Designing a nanobody against a DUF695 domain-containing protein

A protein surface that mixes exposed strands with aromatic, aliphatic and charged side chains poses a double problem. A binder has to cover the greasy groups while supplying partners for any polar groups it takes out of water. Here that surface belongs to a DUF695 domain-containing protein from a Gammaproteobacteria bacterium, and the binder is a 121-residue nanobody. Nothing here is measured: every structure and every effect on binding comes from a computer prediction.

Target sequence: MSEELEKLDGEDSAILNKRGWFLVTYFQTREGDTNSNAYDLAVEKANSIDRQTGIRTRKKGNHTLFEIWEKW

Starting nanobody: QVQLVETGGGSVQAGDSLTLSCAASERGVFSYAAGWYRQVPGKEREPVAALFGDGGITNYADSVEGRFTISRDNAKNTMYLRMSSLKPEDTAVYYCAAATRDGSGYYFSYWGQGTQVTVSS

Here is the predicted structure of the unmutated complex.
Amino acid sequence: MSEELEKLDGEDSAILNKRGWFLVTYFQTREGDTNSNAYDLAVEKANSIDRQTGIRTRKKGNHTLFEIWEKW
Amino acid sequence: QVQLVETGGGSVQAGDSLTLSCAASERGVFSYAAGWYRQVPGKEREPVAALFGDGGITNYADSVEGRFTISRDNAKNTMYLRMSSLKPEDTAVYYCAAATRDGSGYYFSYWGQGTQVTVSS
């Protein structure tokens, strides 16, 4: 059964690591682009992973990062 | 063809330190993301540490946090895993990996041959 994609926004990386989460990859908006394309790709990637996954969104400069985390 | 070669593995005793190195055959291989994975026979390969360039993110498996440090030297085309306070449960074959870009994301696509680390009680 598929589990709902977990949202990890606002969580500290070290705390996520202690809970068994491991950052696998991230998707980044291009300068001037909307968030939707990078987010859709991130969701598609997360859904392809055969482990419990989560997404953490954060800002870096003018970019938005959509980080894909796996539970170990 | 990008090649990654691990060195620095060996046999040590619990409490010892060991530094693994991973040399890349081309420049820029570790610029996006670099990582170390390990595998114990009969178990799947598990993540140990990863470093992502653009985010400045370093993450570690909980079992090694505080004891292991991943780093890289882009001028030398080399990535490192500094391991301290080693435990018998750290015994595994250690693999280095590097990411390639695929669209807006980065995926670990290059893998080394592995180096054995054995930690005795």

Numbering runs sequentially along each chain, without an antibody numbering scheme. Every substitution is in the nanobody, whose three binding loops are CDR1, CDR2 and CDR3. Each variant is built on and compared with the template, the best design so far. The first template is the starting nanobody, which the model cannot place reliably on the target.

Problem. What happens with Asp54 to Trp and Asn59 to Asp in CDR2, plus Ser104 to Thr in CDR3?

Solution. The variant comes out behind in the prediction. It adds a large ring and moves a negative charge, but neither design docks convincingly, so contacts offer no explanation.

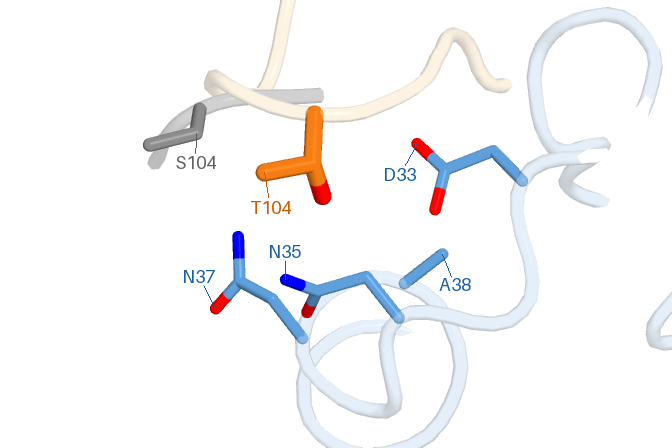
Ser104 to Thr near target Asp33, Asn35 and Asn37, with the old side chain gray, the new one orange and target residues blue. In every panel, a dashed line is a polar contact in that particular model; the text follows the consensus of the predictions, so the two can differ.

Problem. How do three smaller side chains fare: Asp54 to Ser and Thr58 to Ala in CDR2, and Ser109 to Gly in CDR3?

Solution. Predicted affinity decreases. Removing a charge and trimming the loops leaves the binding position as uncertain as before.

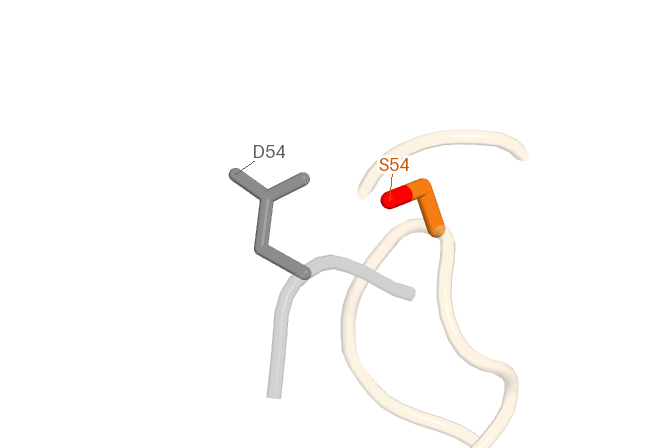
Asp54 to Ser, with no target residue close enough to draw.

Problem. What follows from Ser104 to Gly with Gly105 to Leu in CDR3?

Solution. The pair is predicted to weaken binding. It shifts the flexible glycine by one position and adds a greasy side chain, without producing a dependable interface.

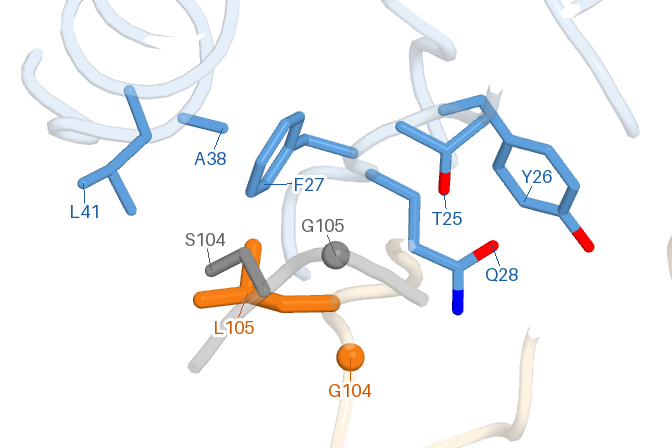
Ser104 to Gly and Gly105 to Leu near target Tyr26, Phe27 and Leu41.

Problem. What if CDR2 becomes more hydrophobic, through Asp54 to Trp and Asn59 to Leu?

Solution. This variant is less likely to bind, by the model. Nonpolar groups pay off when they meet a matching surface, and no reliable match appears.

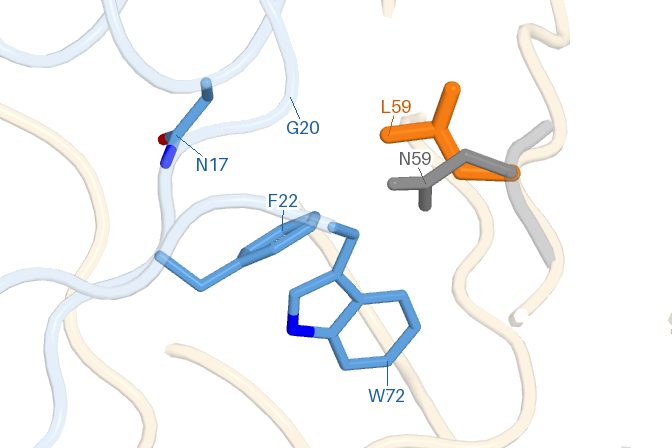
Asn59 to Leu near target Asn17, Phe22 and Trp72.

Problem. What is the effect of Asp54 to Gln in CDR2 with Phe108 to Tyr in CDR3?

Solution. The prediction puts it behind the template. One charge is gone and one hydroxyl added, but the placement stays unresolved.

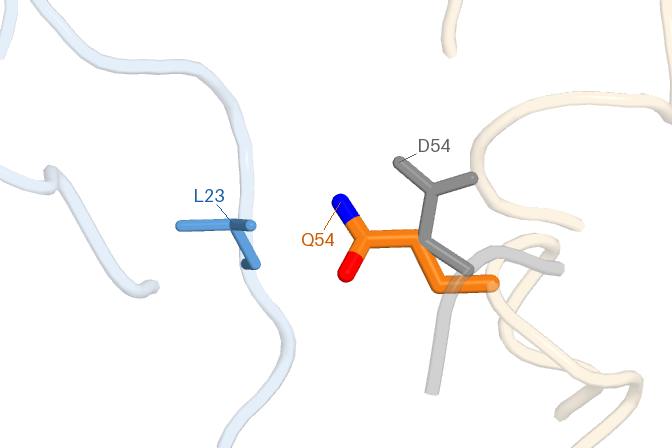
Asp54 to Gln near target Leu23.

Problem. How does Phe52 to Ile in CDR2 combine with Gly105 to Asp in CDR3?

Solution. Predicted affinity falls. A ring becomes a branched chain and CDR3 gains a charge; with no trustworthy complex, their effects cannot be separated.

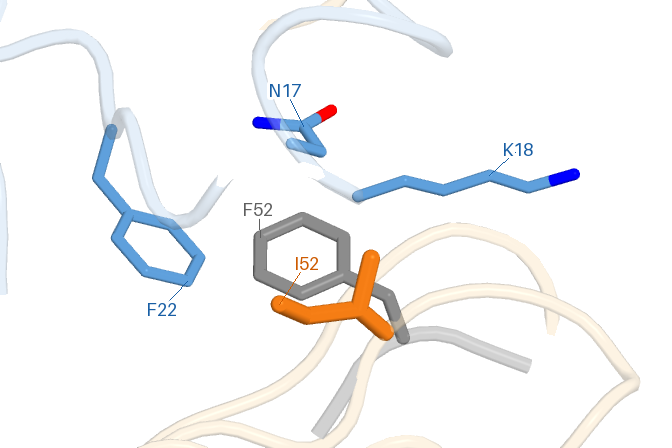
Phe52 to Ile near target Asn17, Lys18 and Phe22.

Problem. What do three aromatics do in CDR2: Asp54 to Tyr, Gly55 to Trp and Asn59 to Trp?

Solution. They are predicted to weaken binding. The rings offer plenty of surface to bury, yet the nanobody finds no definite seat.

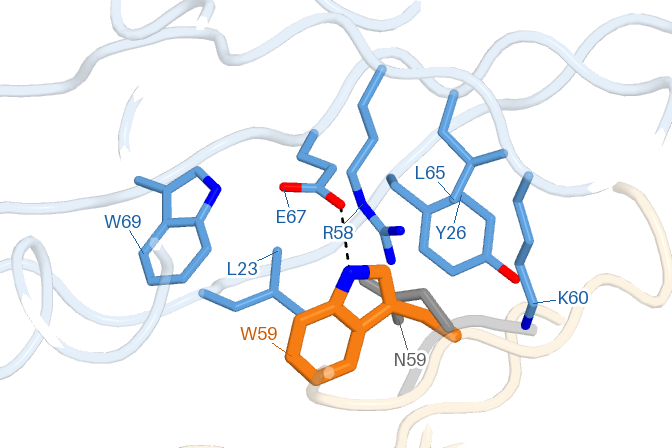
Asn59 to Trp near target Leu23, Tyr26, Leu65 and Trp69.

Problem. What about a more polar pair, Phe52 to Ser in CDR2 and Ser104 to Asp in CDR3?

Solution. The variant comes out behind in the prediction, again without interpretable contacts. The starting nanobody remains the template.

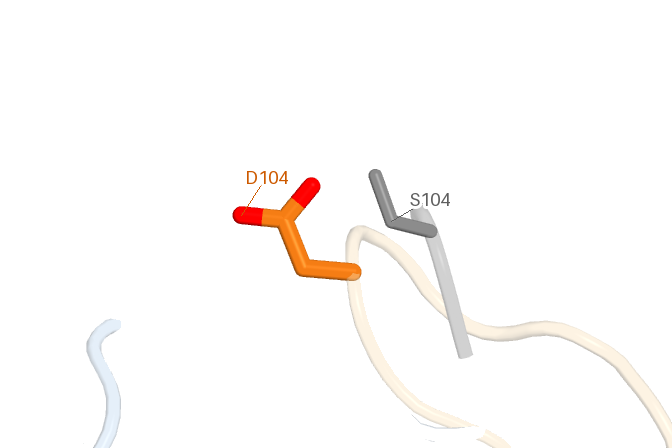
Ser104 to Asp, with no target residue close enough to draw.

Problem. What happens with Gly55 to His in CDR2 and Ser104 to Tyr in CDR3?

Solution. Predicted affinity increases greatly, and this variant becomes the template. A defined complex now appears. His55 rests against target Tyr26, Lys60, His63 and Leu65 and hydrogen bonds to target Gln28, while Tyr104 only grazes target Phe27 and Leu41. Histidine offers both a flat ring and polar nitrogens, which suits this mixed patch. The contacts suggest that it matters more, although the two substitutions arrive together.

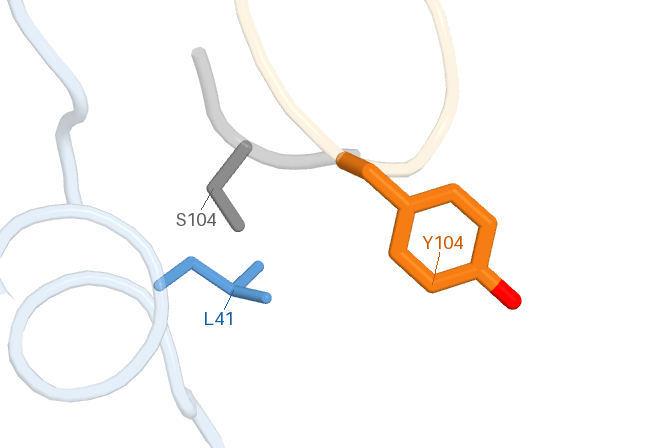
Ser104 to Tyr near target Leu41.

Problem. How does this template respond to Asn59 to Phe in CDR2 and Tyr106 to Lys in CDR3?

Solution. It becomes much less likely to bind, by the model, and loses its defined position. In the template, Asn59 hydrogen bonds to target Asn17 and the backbone of target Leu23, which a phenylalanine side chain cannot do. Tyr106 lies against target Tyr26 and makes a backbone hydrogen bond to target Thr25. Either substitution could be responsible.

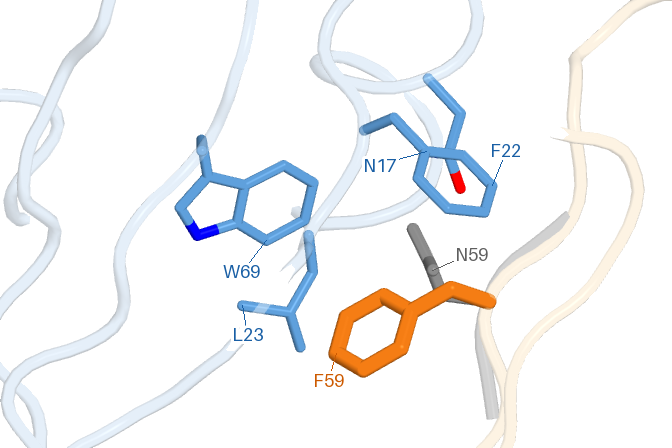
Asn59 to Phe near target Asn17, Phe22, Leu23 and Trp69.

Problem. What results from Tyr32 to Gln in CDR1 and Gly105 to Ile in CDR3?

Solution. The variant falls far behind in the prediction and no longer docks reliably. Tyr32 has no lasting target contact and Gly105 just brushes target Phe27, so direct contacts explain little. The loop may need glycine's small size or flexibility at 105.

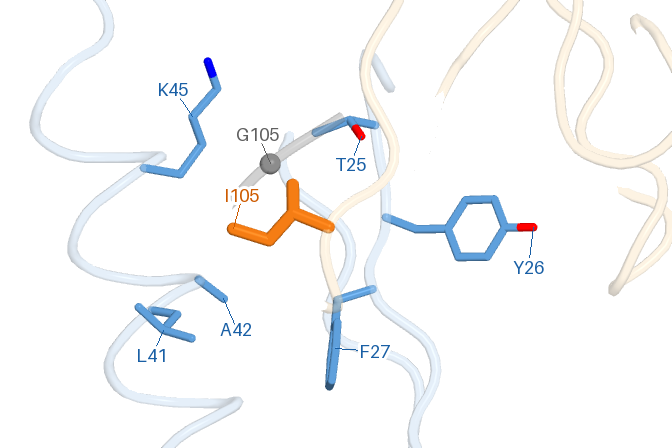
Gly105 to Ile near target Thr25, Phe27, Leu41 and Lys45.

Problem. What if Tyr32 to Gln is joined by Phe52 to Ser and His55 to Gly in CDR2?

Solution. Predicted affinity drops sharply, and the placement becomes uncertain. Glycine removes the histidine's ring and its bond to target Gln28, while serine cannot cover the target strand from Leu23 to Tyr26 as Phe52 does. Stripping two packing groups is a plausible cause.

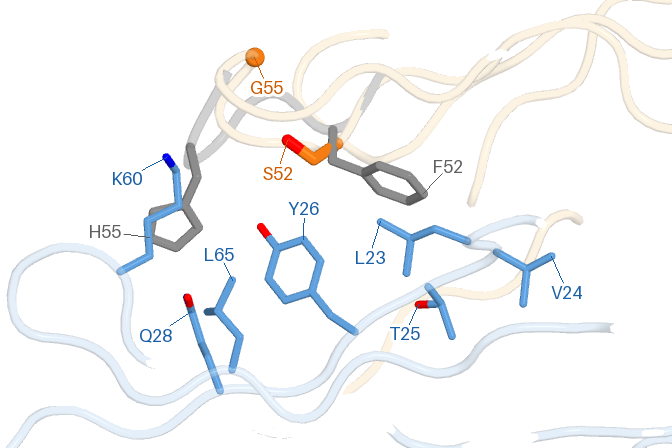
His55 to Gly and Phe52 to Ser near target Leu23, Tyr26, Gln28 and Lys60.

Problem. How does Tyr32 to Gly fare alongside Ala50 to Ser and Phe52 to Ile in CDR2?

Solution. The set is predicted to strengthen binding, and all three enter the template. Ser50 keeps alanine's contact with target Phe22 and adds a hydrogen bond to the backbone of target Leu23. Ile52 touches less of the strand than phenylalanine, retaining target Leu23 and Tyr26. Gly32 skims target Tyr26, and the nanobody's Ala33 now settles against target Thr25 and Tyr26.

The nanobody's His55 also gains a backbone hydrogen bond to target Lys60, while its Glu46 and Asn59 lose contact with target Trp72 and Phe22, respectively. Smaller side chains may let the loops sit closer. Phe52 to Ile also appears in an earlier losing variant, so its value may depend on context.

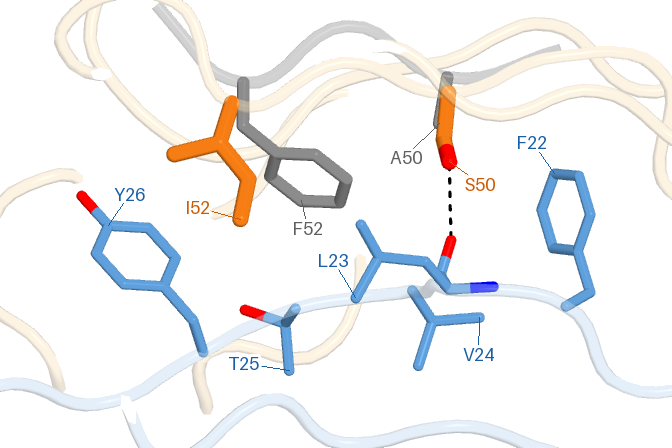
Phe52 to Ile and Ala50 to Ser beside target residues Phe22 to Tyr26.

Problem. What comes of Ser50 to Tyr in CDR2 with Tyr107 to Trp in CDR3?

Solution. Binding is predicted to weaken greatly, and no dependable complex remains. Tyrosine probably cannot fit where Ser50 meets target Phe22 and the Leu23 backbone. Tyr107 rests on target Val24 and hydrogen bonds to target Glu70; tryptophan is bulkier and lacks its hydroxyl. Both substitutions could crowd the interface.

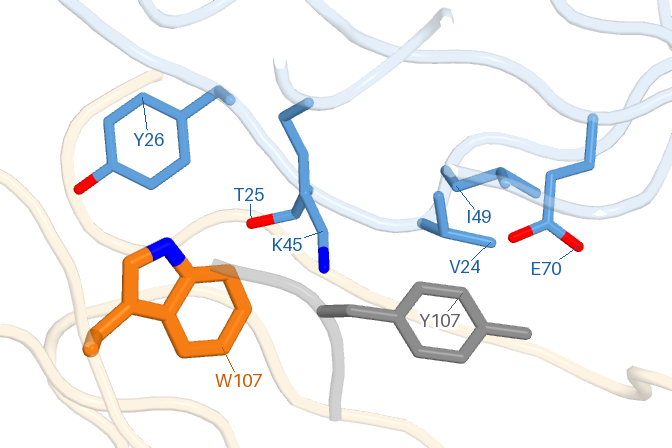
Tyr107 to Trp near target Val24, Lys45 and Glu70.

Problem. What happens with two leucines in CDR2, His55 to Leu and Asn59 to Leu?

Solution. The variant comes out far behind in the prediction, although it still docks. Leu55 lies against target Tyr26, Lys60 and Leu65, but the hydrogen bonds to target Gln28 and Lys60 disappear. Leu59 fits against target Asn17, Phe22, Leu23 and Trp69, without asparagine's bonds to Asn17 and the Leu23 backbone. The nanobody's Ser50 loses its bond to that backbone too. Nonpolar packing apparently cannot replace this polar network.

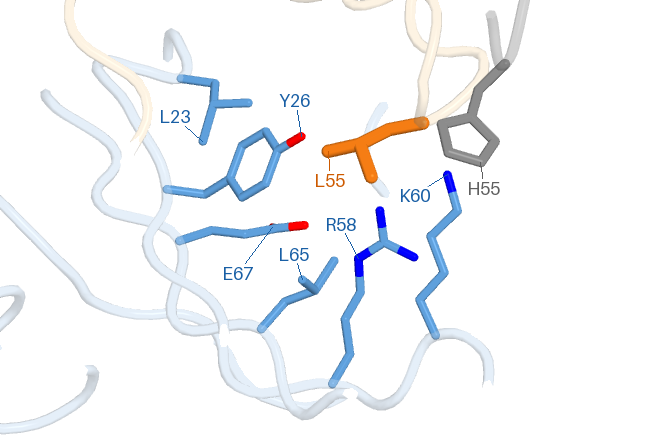
His55 to Leu near target Tyr26, Lys60 and Leu65.

Problem. What if a tyrosine and a glycine trade places in CDR3, through Gly105 to Tyr and Tyr107 to Gly?

Solution. The variant is far less likely to bind, by the model. Gly107 gives up tyrosine's packing on target Val24 and its bond to target Glu70, and merely grazes target Lys45. Tyr105 makes only glancing contact with target Thr25, Tyr26, Phe27 and Lys45. The ring seems poorly compensated by its relocated copy.

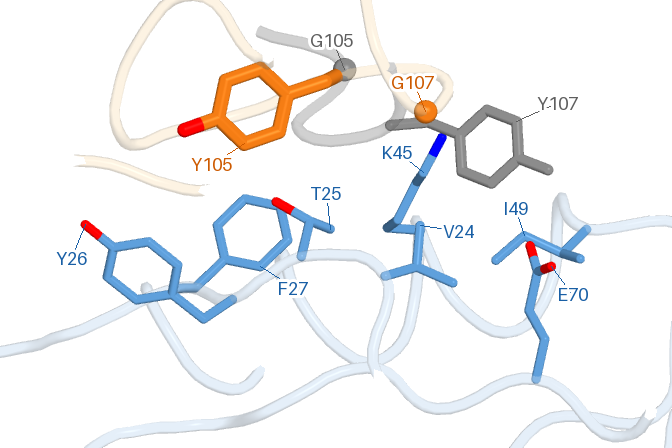
Tyr107 to Gly and Gly105 to Tyr near target Val24, Phe27, Lys45 and Glu70.

Problem. What is the effect of Ala99 to Gln and Tyr106 to Phe in CDR3?

Solution. Predicted affinity increases, and both are kept. Gln99 presses against target Thr25, which alanine hardly reaches, while Phe106 gives up tyrosine's contact with target Tyr26. The nanobody's Arg101 now hydrogen bonds to the Tyr26 backbone and lies on target Phe27, and its Tyr107 meets target Thr25. The gain may come from the whole loop resettling; neither substitution is tested alone.

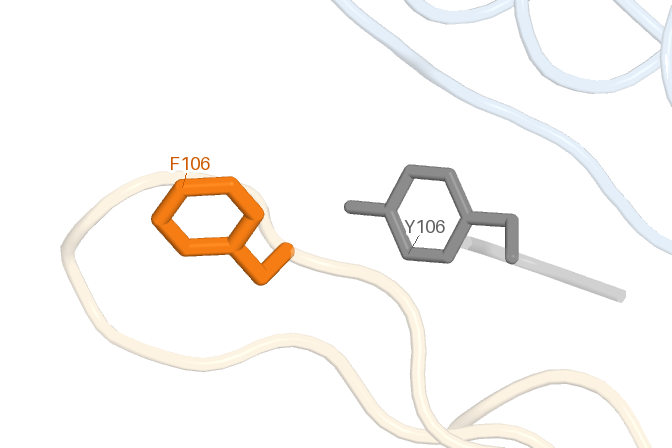
Tyr106 to Phe, with no target residue close enough to draw.

This last variant is the best overall, with a well-defined modelled interface, and it comes out far ahead of the start in the prediction. It carries Tyr32 to Gly, Ala50 to Ser, Phe52 to Ile, Gly55 to His, Ala99 to Gln, Ser104 to Tyr and Tyr106 to Phe.

Final nanobody: QVQLVETGGGSVQAGDSLTLSCAASERGVFSGAAGWYRQVPGKEREPVASLIGDHGITNYADSVEGRFTISRDNAKNTMYLRMSSLKPEDTAVYYCAAQTRDGYGFYFSYWGQGTQVTVSS

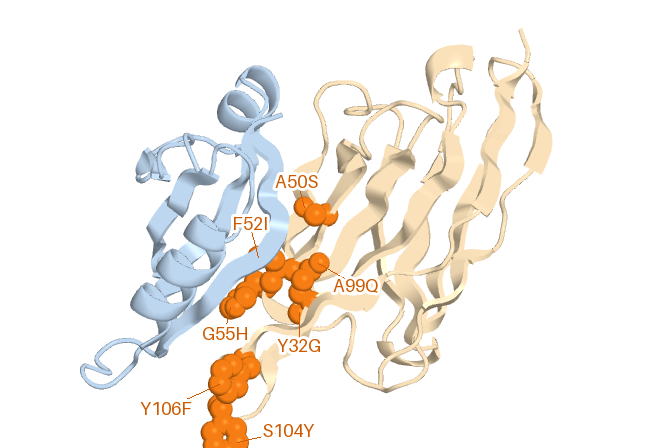
The final complex, with the target pale blue, the nanobody pale orange and side chains that differ from the start as orange spheres.

The predictions favor a binder that covers the target strand from Phe22 to Gln28 and hydrogen bonds to its backbone. In CDR2, that means a small hydroxyl at 50 and an asparagine at 59 for target Leu23, a hydrophobic side chain at 52, and a histidine at 55 that both packs and reaches target Gln28. Ala33 in CDR1 and Gln99, Arg101 and Tyr107 in CDR3 cover target Thr25 to Phe27. The framework completes the interface: Tyr37 and Pro47 meet target Phe22, while Glu44 and Asp62 form salt bridges with target Arg51 and Lys18, respectively.

The predictions disfavor bulk at 50, serine at 52, replacing the polar groups at 55 and 59 with purely nonpolar ones, and changing Gly105 or Tyr107. Because every variant combines substitutions, these preferences are inferences, but together they favor close packing with hydrogen bonds in place over simply adding hydrophobic surface.